Side-chain swaps in a nanobody directed at an HTH cro/C1-type domain-containing protein

The site on this HTH cro/C1-type domain-containing protein poses a problem of mixed chemistry. A helix exposes alanine, valine and methionine side chains beside an aspartate, then runs into a loop bearing glutamine and serine, with further charged residues nearby. A binder has to cover the nonpolar surface while leaving the polar groups either solvated or paired.

Target sequence: MSVLKNRLKEHRSARNLTQADLAVMAQVSRKTINTIENEVFIPSTLLALSLARVLDVKVEDLFYLEET

Starting nanobody sequence: EVQLVESGGGLVQPGGSLRLSCAASGRTEGIYSAGWFRQAPGQEREFVALIIFIDDSTDYSDSAKGRFTISRDNAKNTVYLQMNSLKPEDTGVYFCAAARLGRYVRLYWGQGTQVTVSS

Here is the predicted structure of the unmutated complex.
Amino acid sequence: MSVLKNRLKEHRSARNLTQADLAVMAQVSRKTINTIENEVFIPSTLLALSLARVLDVKVEDLFYLEET
Amino acid sequence: EVQLVESGGGLVQPGGSLRLSCAASGRTEGIYSAGWFRQAPGQEREFVALIIFIDDSTDYSDSAKGRFTISRDNAKNTVYLQMNSLKPEDTGVYFCAAARLGRYVRLYWGQGTQVTVSS
Repeated sequence: MSVLKNRLKEHRSARNLTQADLAVMAQVSRKTINTIENEVFIPSTLLALSLARVLDVKVEDLFYLEET
Repeated sequence: EVQLVESGGGLVQPGGSLRLSCAASGRTEGIYSAGWFRQAPGQEREFVALIIFIDDSTDYSDSAKGRFTISRDNAKNTVYLQMNSLKPEDTGVYFCAAARLGRYVRLYWGQGTQVTVSS
């Protein structure tokens, strides 16, 4: 069984961006950023790719699968 | 480049209202979202409101909900923050920010406008 994991907080923090800063850049609410980082919400493919573009990384740098 | 200039700050009594403006100039094509932030002395900058240009959807901090309204005028390249029912806790420097898609995404900041709520 796969679980979606992310490094969104790490990449966001490396650029000195708050969750609210990233929300403005990614065209989503702050809640959306927070719930993705805390693994409460699984982003759509579109949103995951948008976050990667905003942070100038590959989507695989942000999101990965973990087997349980 | 993009320049953002805030205006409309000032001194107001508790319960009063102010309307802040953020005018964008320079390479404004490609700006797709904006937000308002504030910073009180000795505090970190905090989020107030954001607006997404494609559908004008908005998000607010808990302290701003029900009192503040973010809006924009696309023709004027201007974003607004209508602040009603102002409280002393709303005192601070208000900054606008805008995200622009060029070769890559960049977040631009204004220099800020002072809002003081005091009797």

Residues are numbered sequentially along each chain, without an antibody numbering scheme. All structures, and all gains, losses and neutral effects described here, are computed estimates rather than measurements.

In the starting model, binder Ser33, Phe37, Leu50, Ala99 and Leu107 surround target Val24, and the last two also reach target Met25. Binder Arg45 forms a salt bridge with target Asp21, while CDR2 lies along the target from Gln27 to Arg30. Each candidate is made by swapping binder residues in the reference, meaning the best design so far, and is compared with it.

(1) Ala34Thr/Ile52Val/Leu107Met changes an alanine that grazes target Val24, a CDR2 isoleucine resting on target Gln27 and Val28, and a CDR3 leucine covering target Asp21, Val24 and Met25. The combination is computed to be strongly unfavorable. No reliable binding geometry emerges, so the loss cannot be traced to any one of these fairly conservative swaps.

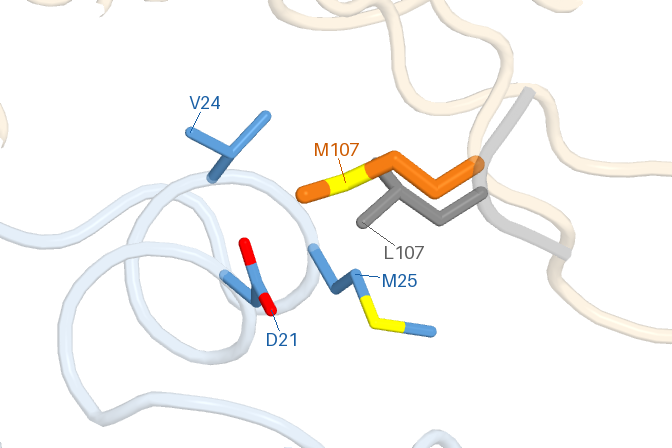
Leu107Met is shown with target Asp21, Val24 and Met25, with the old side chain in gray, the new one in orange and target residues in blue. These views use one predicted model apiece and draw its polar contacts as dashes; the text counts only contacts that most of the models share.

(2) In Asp59Thr/Ala99Gln/Leu101Arg, the original aspartate touches target Ser29 and hydrogen-bonds to the backbone of target Arg30. The alanine lies against target Val24 and Met25, and the leucine against target Arg53. This candidate is far inferior by the score and cannot be placed with confidence. Crowding by glutamine or loss of the aspartate's hydrogen bond could contribute, but neither is tested separately.

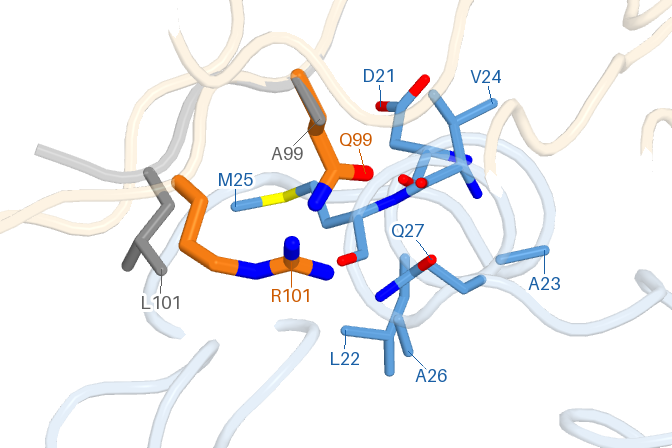
Ala99Gln and Leu101Arg are laid onto the earlier design's pose, beside target Asp21 through Gln27.

(3) Tyr32Arg replaces a CDR1 tyrosine that contacts target Met25 and Gln27 and hydrogen-bonds to the methionine's backbone. The swap is computed to be favorable, and this candidate becomes the reference. Arginine keeps only the contact with target Gln27, while the backbone of binder Gly102 gains a hydrogen bond to target Arg53. The benefit may therefore be indirect, with removal of the ring letting CDR3 settle differently.

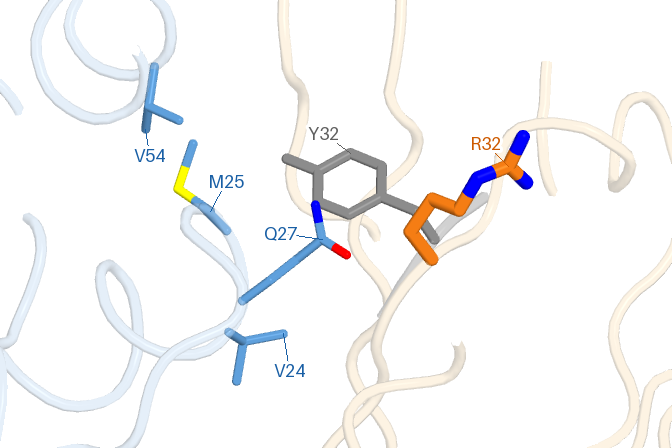
Tyr32Arg is shown with target Val24, Met25, Gln27 and Val54.

(4) Leu101Arg alters a CDR3 leucine that now only brushes target Gln27. The score is essentially unchanged, and the swap is not kept. The arginine finds no lasting partner on the target, which suggests an exposed position where its charge can remain in water.

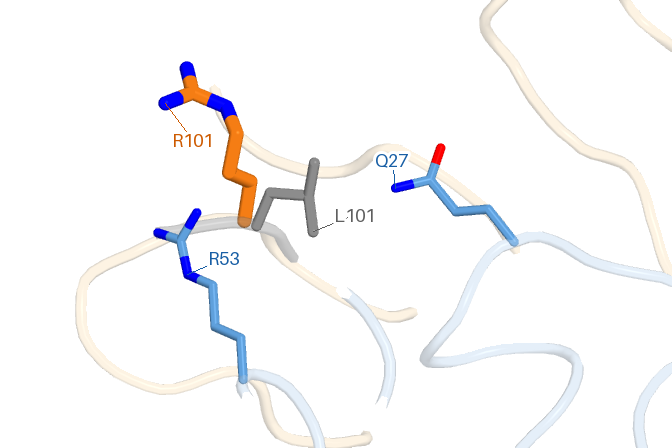
Leu101Arg is shown with target Gln27 and Arg53.

(5) Ile52Ala shortens the CDR2 side chain that lies against target Gln27 and Val28. By the score, the candidate is inferior to the reference. Alanine still meets target Gln27 but no longer reaches Val28. In addition, binder Gly102 loses its hydrogen bond to target Arg53, and binder Arg32 comes close to that same positive residue. Both reduced packing and charge repulsion are plausible costs.

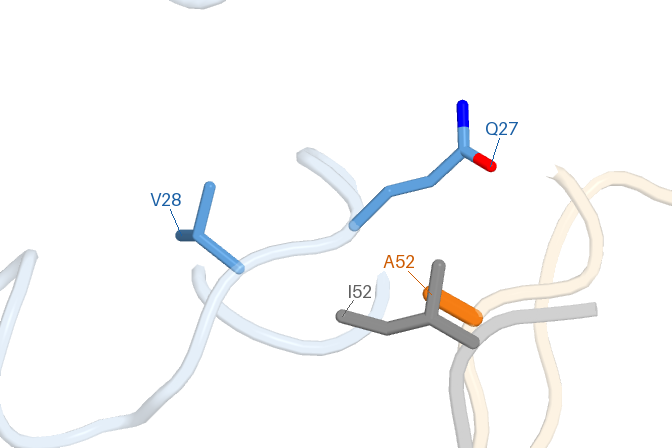
Ile52Ala is shown with target Gln27 and Val28.

(6) Leu50Phe puts an aromatic ring in place of the CDR2 leucine seated on target Ala23 and Val24. The change is computed to be unfavorable. Phenylalanine keeps both contacts and adds target Val28, but binder Ser33 loses its packing against target Val24. The larger ring probably disturbs its neighbor's fit, so touching more of the target need not improve an interface.

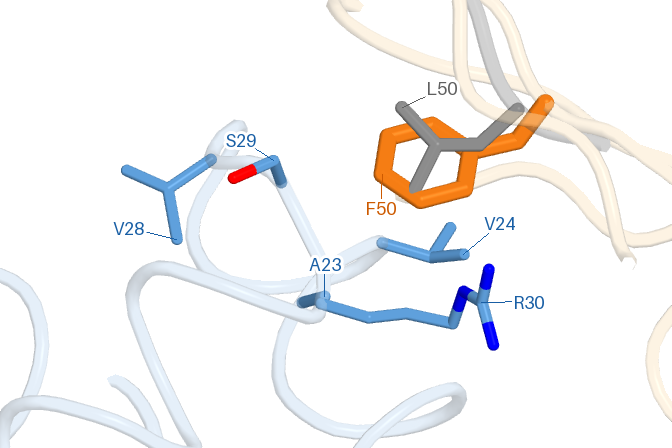
Leu50Phe is shown with target Ala23, Val24, Val28, Ser29 and Arg30.

(7) Leu101His/Tyr104His/Val105Trp acts on CDR3, where the leucine grazes target Gln27, the tyrosine leans on target Asp56 and the valine contacts target Met25 and Val54. The result is far inferior by the score. Binder His101 remains marginal, His104 has no stable contact, and Trp105 meets the same partners as valine. The lost contact with target Asp56 or the bulk of tryptophan may matter, although the contacts do not explain so large a drop.

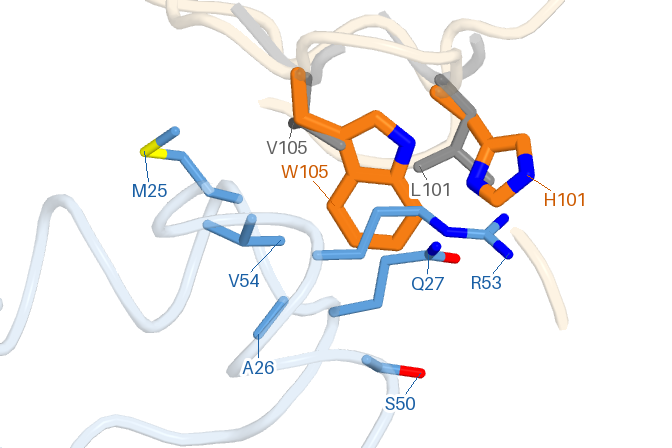
Val105Trp and Leu101His are shown with target Met25, Ala26, Gln27, Ser50, Arg53 and Val54.

(8) Gly35Leu/Leu50Pro/Leu107Ile involves three neighbors of target Val24. The glycine just reaches it, binder Leu50 also covers target Ala23, and binder Leu107 also covers target Asp21 and Met25. Together the swaps are computed to be strongly unfavorable, and no dependable complex is obtained. Leucine may not fit in the space of a glycine, and proline may disrupt the strand by removing a backbone hydrogen-bond donor.

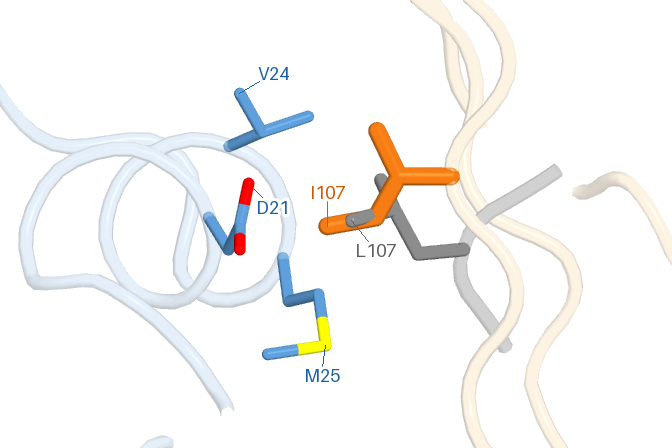
Leu107Ile is shown with target Asp21, Val24 and Met25.

(9) Ser33Ala/Ile52Pro/Gly102Val replaces a serine hydrogen-bonded to the backbone of target Val24, the isoleucine on target Gln27 and Val28, and a glycine whose backbone bonds to target Arg53. The candidate is far inferior by the score, and its placement is uncertain. Removing a hydroxyl while restricting the backbone at two other positions could upset several contacts at once.

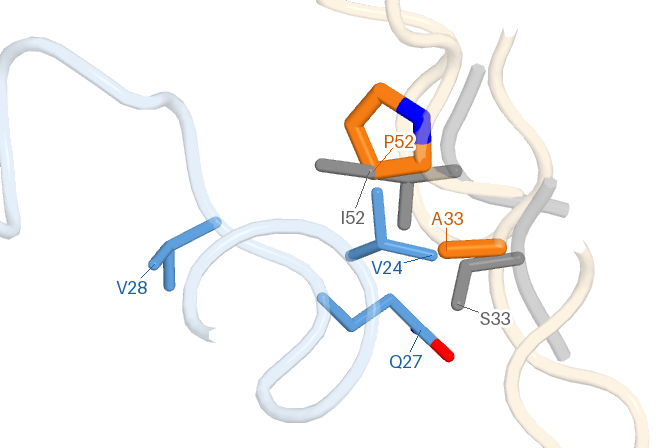
Ser33Ala and Ile52Pro are shown with target Val24, Gln27 and Val28.

(10) Ser33Thr/Leu50Ser/Ala99Ile changes the serine bonded to target Val24, the leucine on target Ala23 and Val24, and the alanine on target Val24 and Met25. This set is computed to be highly unfavorable and yields no trustworthy pose. A possible reason is that it adds branching where small residues approach the helix, while removing the nonpolar cover supplied by leucine.

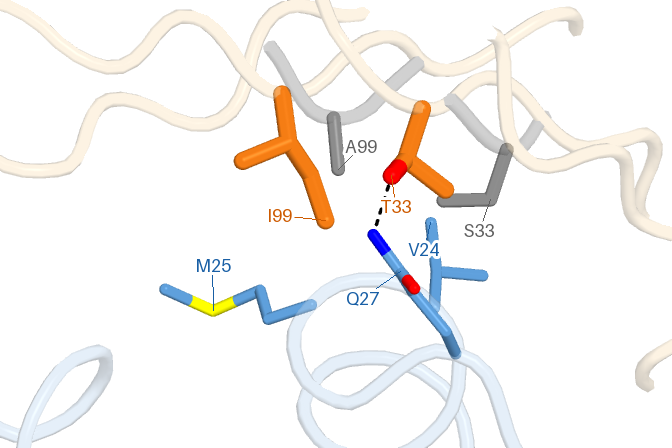
Ala99Ile and Ser33Thr are shown with target Val24, Met25 and Gln27.

(11) Arg32Ile/Ile52Ala/Ile54Asn alters the binder near the target loop. Binder Arg32 contacts target Gln27, binder Ile52 contacts target Gln27 and Val28, and binder Ile54 has no regular partner. The candidate is superior by the score, and all three swaps enter the reference. Binder Ile32 rests on target Gln27 and forms a backbone hydrogen bond with it, Ala52 also meets this glutamine, and Asn54 touches it lightly. The bond from binder Gly102 to target Arg53 is lost. Since Ile52Ala alone is unfavorable in candidate 5, its companions appear to compensate, perhaps through the new hydrogen bond and removal of the arginine that approaches target Arg53 in that candidate.

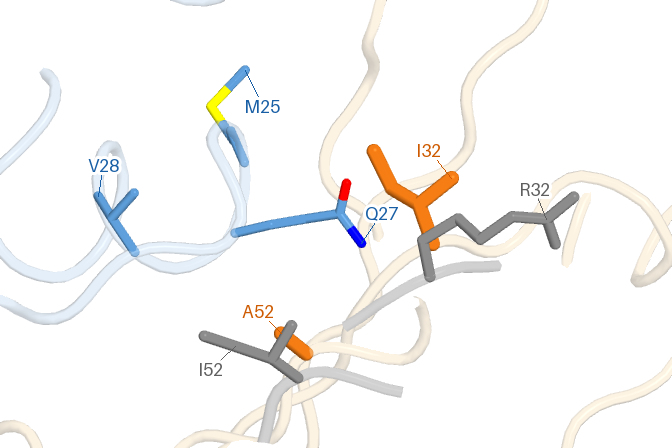
Ile52Ala and Arg32Ile are shown with target Met25, Gln27 and Val28.

(12) Ser33Arg/Gly35Glu/Leu50Trp enlarges the serine that hydrogen-bonds to target Val24, the glycine that skims it, and the leucine that covers it together with target Ala23. The effect is computed to be strongly unfavorable. With no credible pose available, the reason is conjectural, but two charges and an indole ring seem poorly suited to a closely packed nonpolar patch.

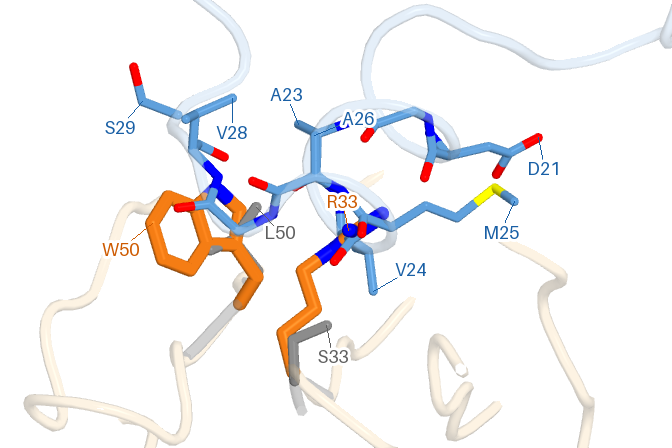
Leu50Trp and Ser33Arg are laid onto the earlier design's pose, beside target Asp21 through Ser29.

(13) Arg106Tyr exchanges a CDR3 arginine that has no persistent contact with the target. The candidate is far inferior by the score, and the complex is no longer modelled with confidence. Direct contacts do not explain this, although an effect on the shape of CDR3 is possible.

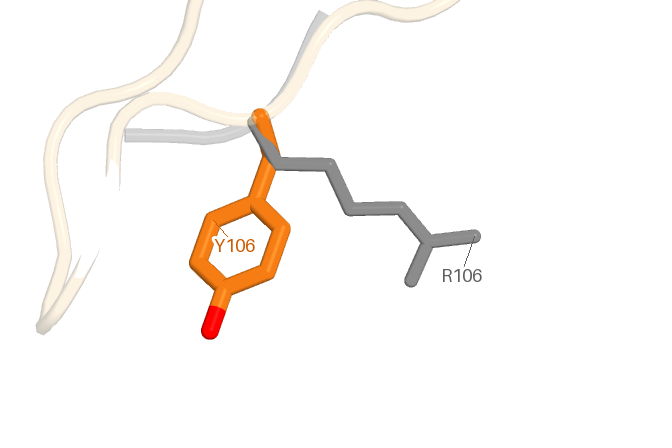
Arg106Tyr is laid onto the earlier design's pose, with no target residue close enough to be drawn.

(14) Leu101Arg is made in the current reference, where the leucine lies against target Arg53. The swap is computed to be about neutral and is not retained. Arginine preserves the contact but brings like charges together. Packing between the two long side chains may offset the repulsion, or water may screen it.

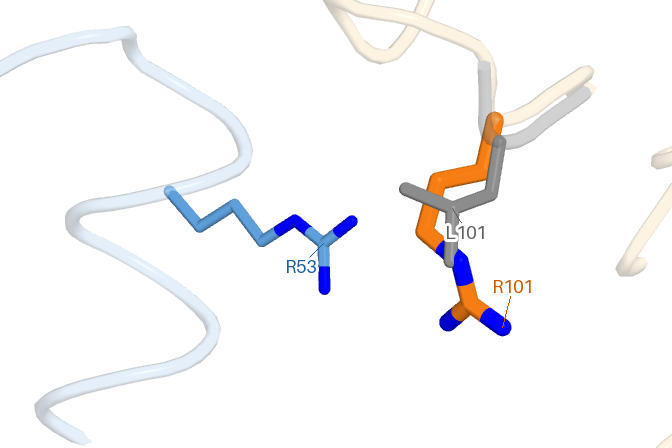
Leu101Arg is shown with target Arg53.

(15) Ile32Leu moves the branch point of the CDR1 residue that rests on target Gln27 and makes a backbone hydrogen bond to it. The leucine version is inferior by the score. Both interactions persist, so the contacts offer no explanation. Isoleucine's branching next to the backbone may hold the loop in a more suitable shape.

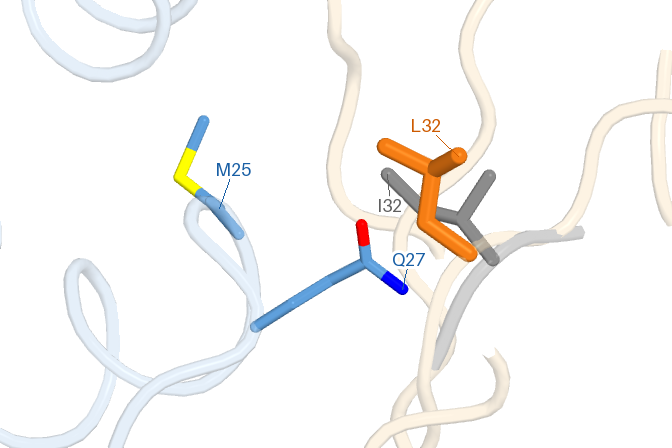
Ile32Leu is shown with target Met25 and Gln27.

(16) Leu101Arg/Tyr104Lys/Arg106Tyr changes the leucine on target Arg53 and two CDR3 residues that lack stable target contacts in this reference. The combination is computed to be favorable and is carried forward whole. Binder Lys104 lies against target Asp56 and forms a salt bridge with it, binder Arg101 contacts target Arg53 despite their like charges, and binder Tyr106 has no lasting partner. The salt bridge is the likeliest source of the gain, given that Leu101Arg alone is neutral and Arg106Tyr alone is strongly unfavorable, but Tyr104Lys is not tested by itself. The contacts do not reveal why Tyr106 is tolerated here.

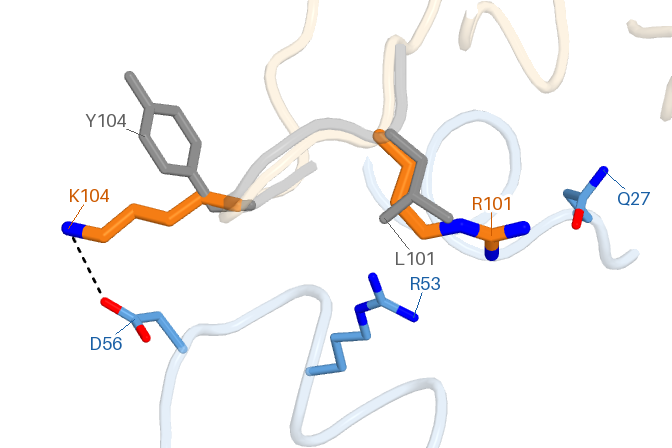
Leu101Arg and Tyr104Lys are shown with target Gln27, Arg53 and Asp56.

(17) Leu50Glu/Phe53Trp/Leu107Ile replaces the leucine on target Ala23 and Val24, a CDR2 phenylalanine in slight contact with target Gln27, and the leucine on target Asp21, Val24 and Met25. By the score the candidate is far inferior, and it has no well-defined binding mode. Burying a carboxylate against alanine and valine is a plausible cost, though the other swaps may contribute.

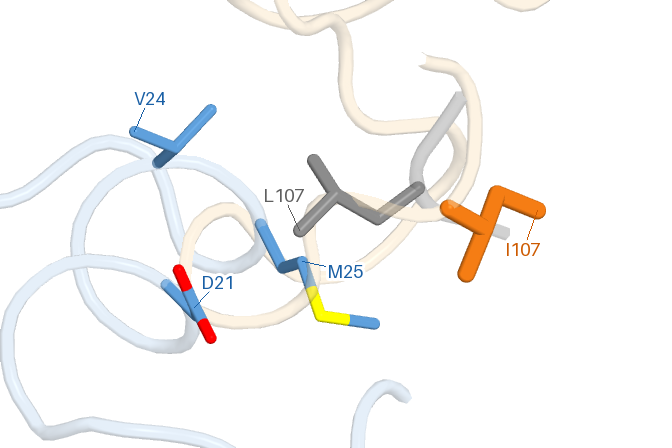
Leu107Ile is laid onto the earlier design's pose, beside target Asp21, Val24 and Met25.

The best design overall is candidate 16, which is far superior to the starting nanobody by the score and has a confidently predicted interface. Relative to the start it carries Tyr32Ile/Ile52Ala/Ile54Asn/Leu101Arg/Tyr104Lys/Arg106Tyr.

Final nanobody sequence: EVQLVESGGGLVQPGGSLRLSCAASGRTEGIISAGWFRQAPGQEREFVALIAFNDDSTDYSDSAKGRFTISRDNAKNTVYLQMNSLKPEDTGVYFCAAARRGRKVYLYWGQGTQVTVSS

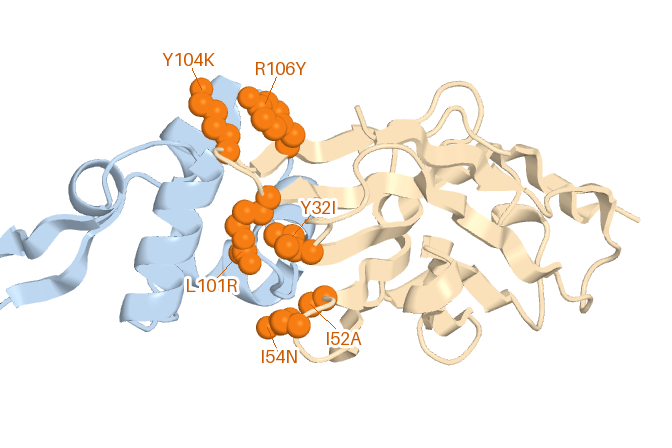
The whole final complex is shown with the target in pale blue, the binder in pale orange and the side chains that differ from the start as orange spheres.

The predictions favor a close-fitting, largely nonpolar center over target Val24 and Met25. On the binder this means small residues at Ser33, Gly35 and Ala99, aliphatic ones at Leu50, Val105 and Leu107, and the framework rings of Phe37 and Phe47 over target Ala20. Every candidate that alters this center fares worse, although only position 50 is changed alone and the two rings are never varied.

Around the center, the predictions favor complementary polar groups. In the final model, binder Arg45, Asp59 and Lys104 form salt bridges with target Asp21, Arg30 and Asp56, respectively, and the backbones of binder Tyr60 and Gly102 hydrogen-bond to target Arg30 and Arg53. Target Gln27 is held by a hydrogen bond from binder Asn54 and by binder position 32, where isoleucine is preferred to leucine. Binder position 101 accepts either leucine or arginine.

The changes to avoid, on these predictions, are added bulk, charge or proline in the center. Ile52Ala and Arg106Tyr should not be borrowed singly, since each is unfavorable alone and appears in an improved design only alongside nearby swaps.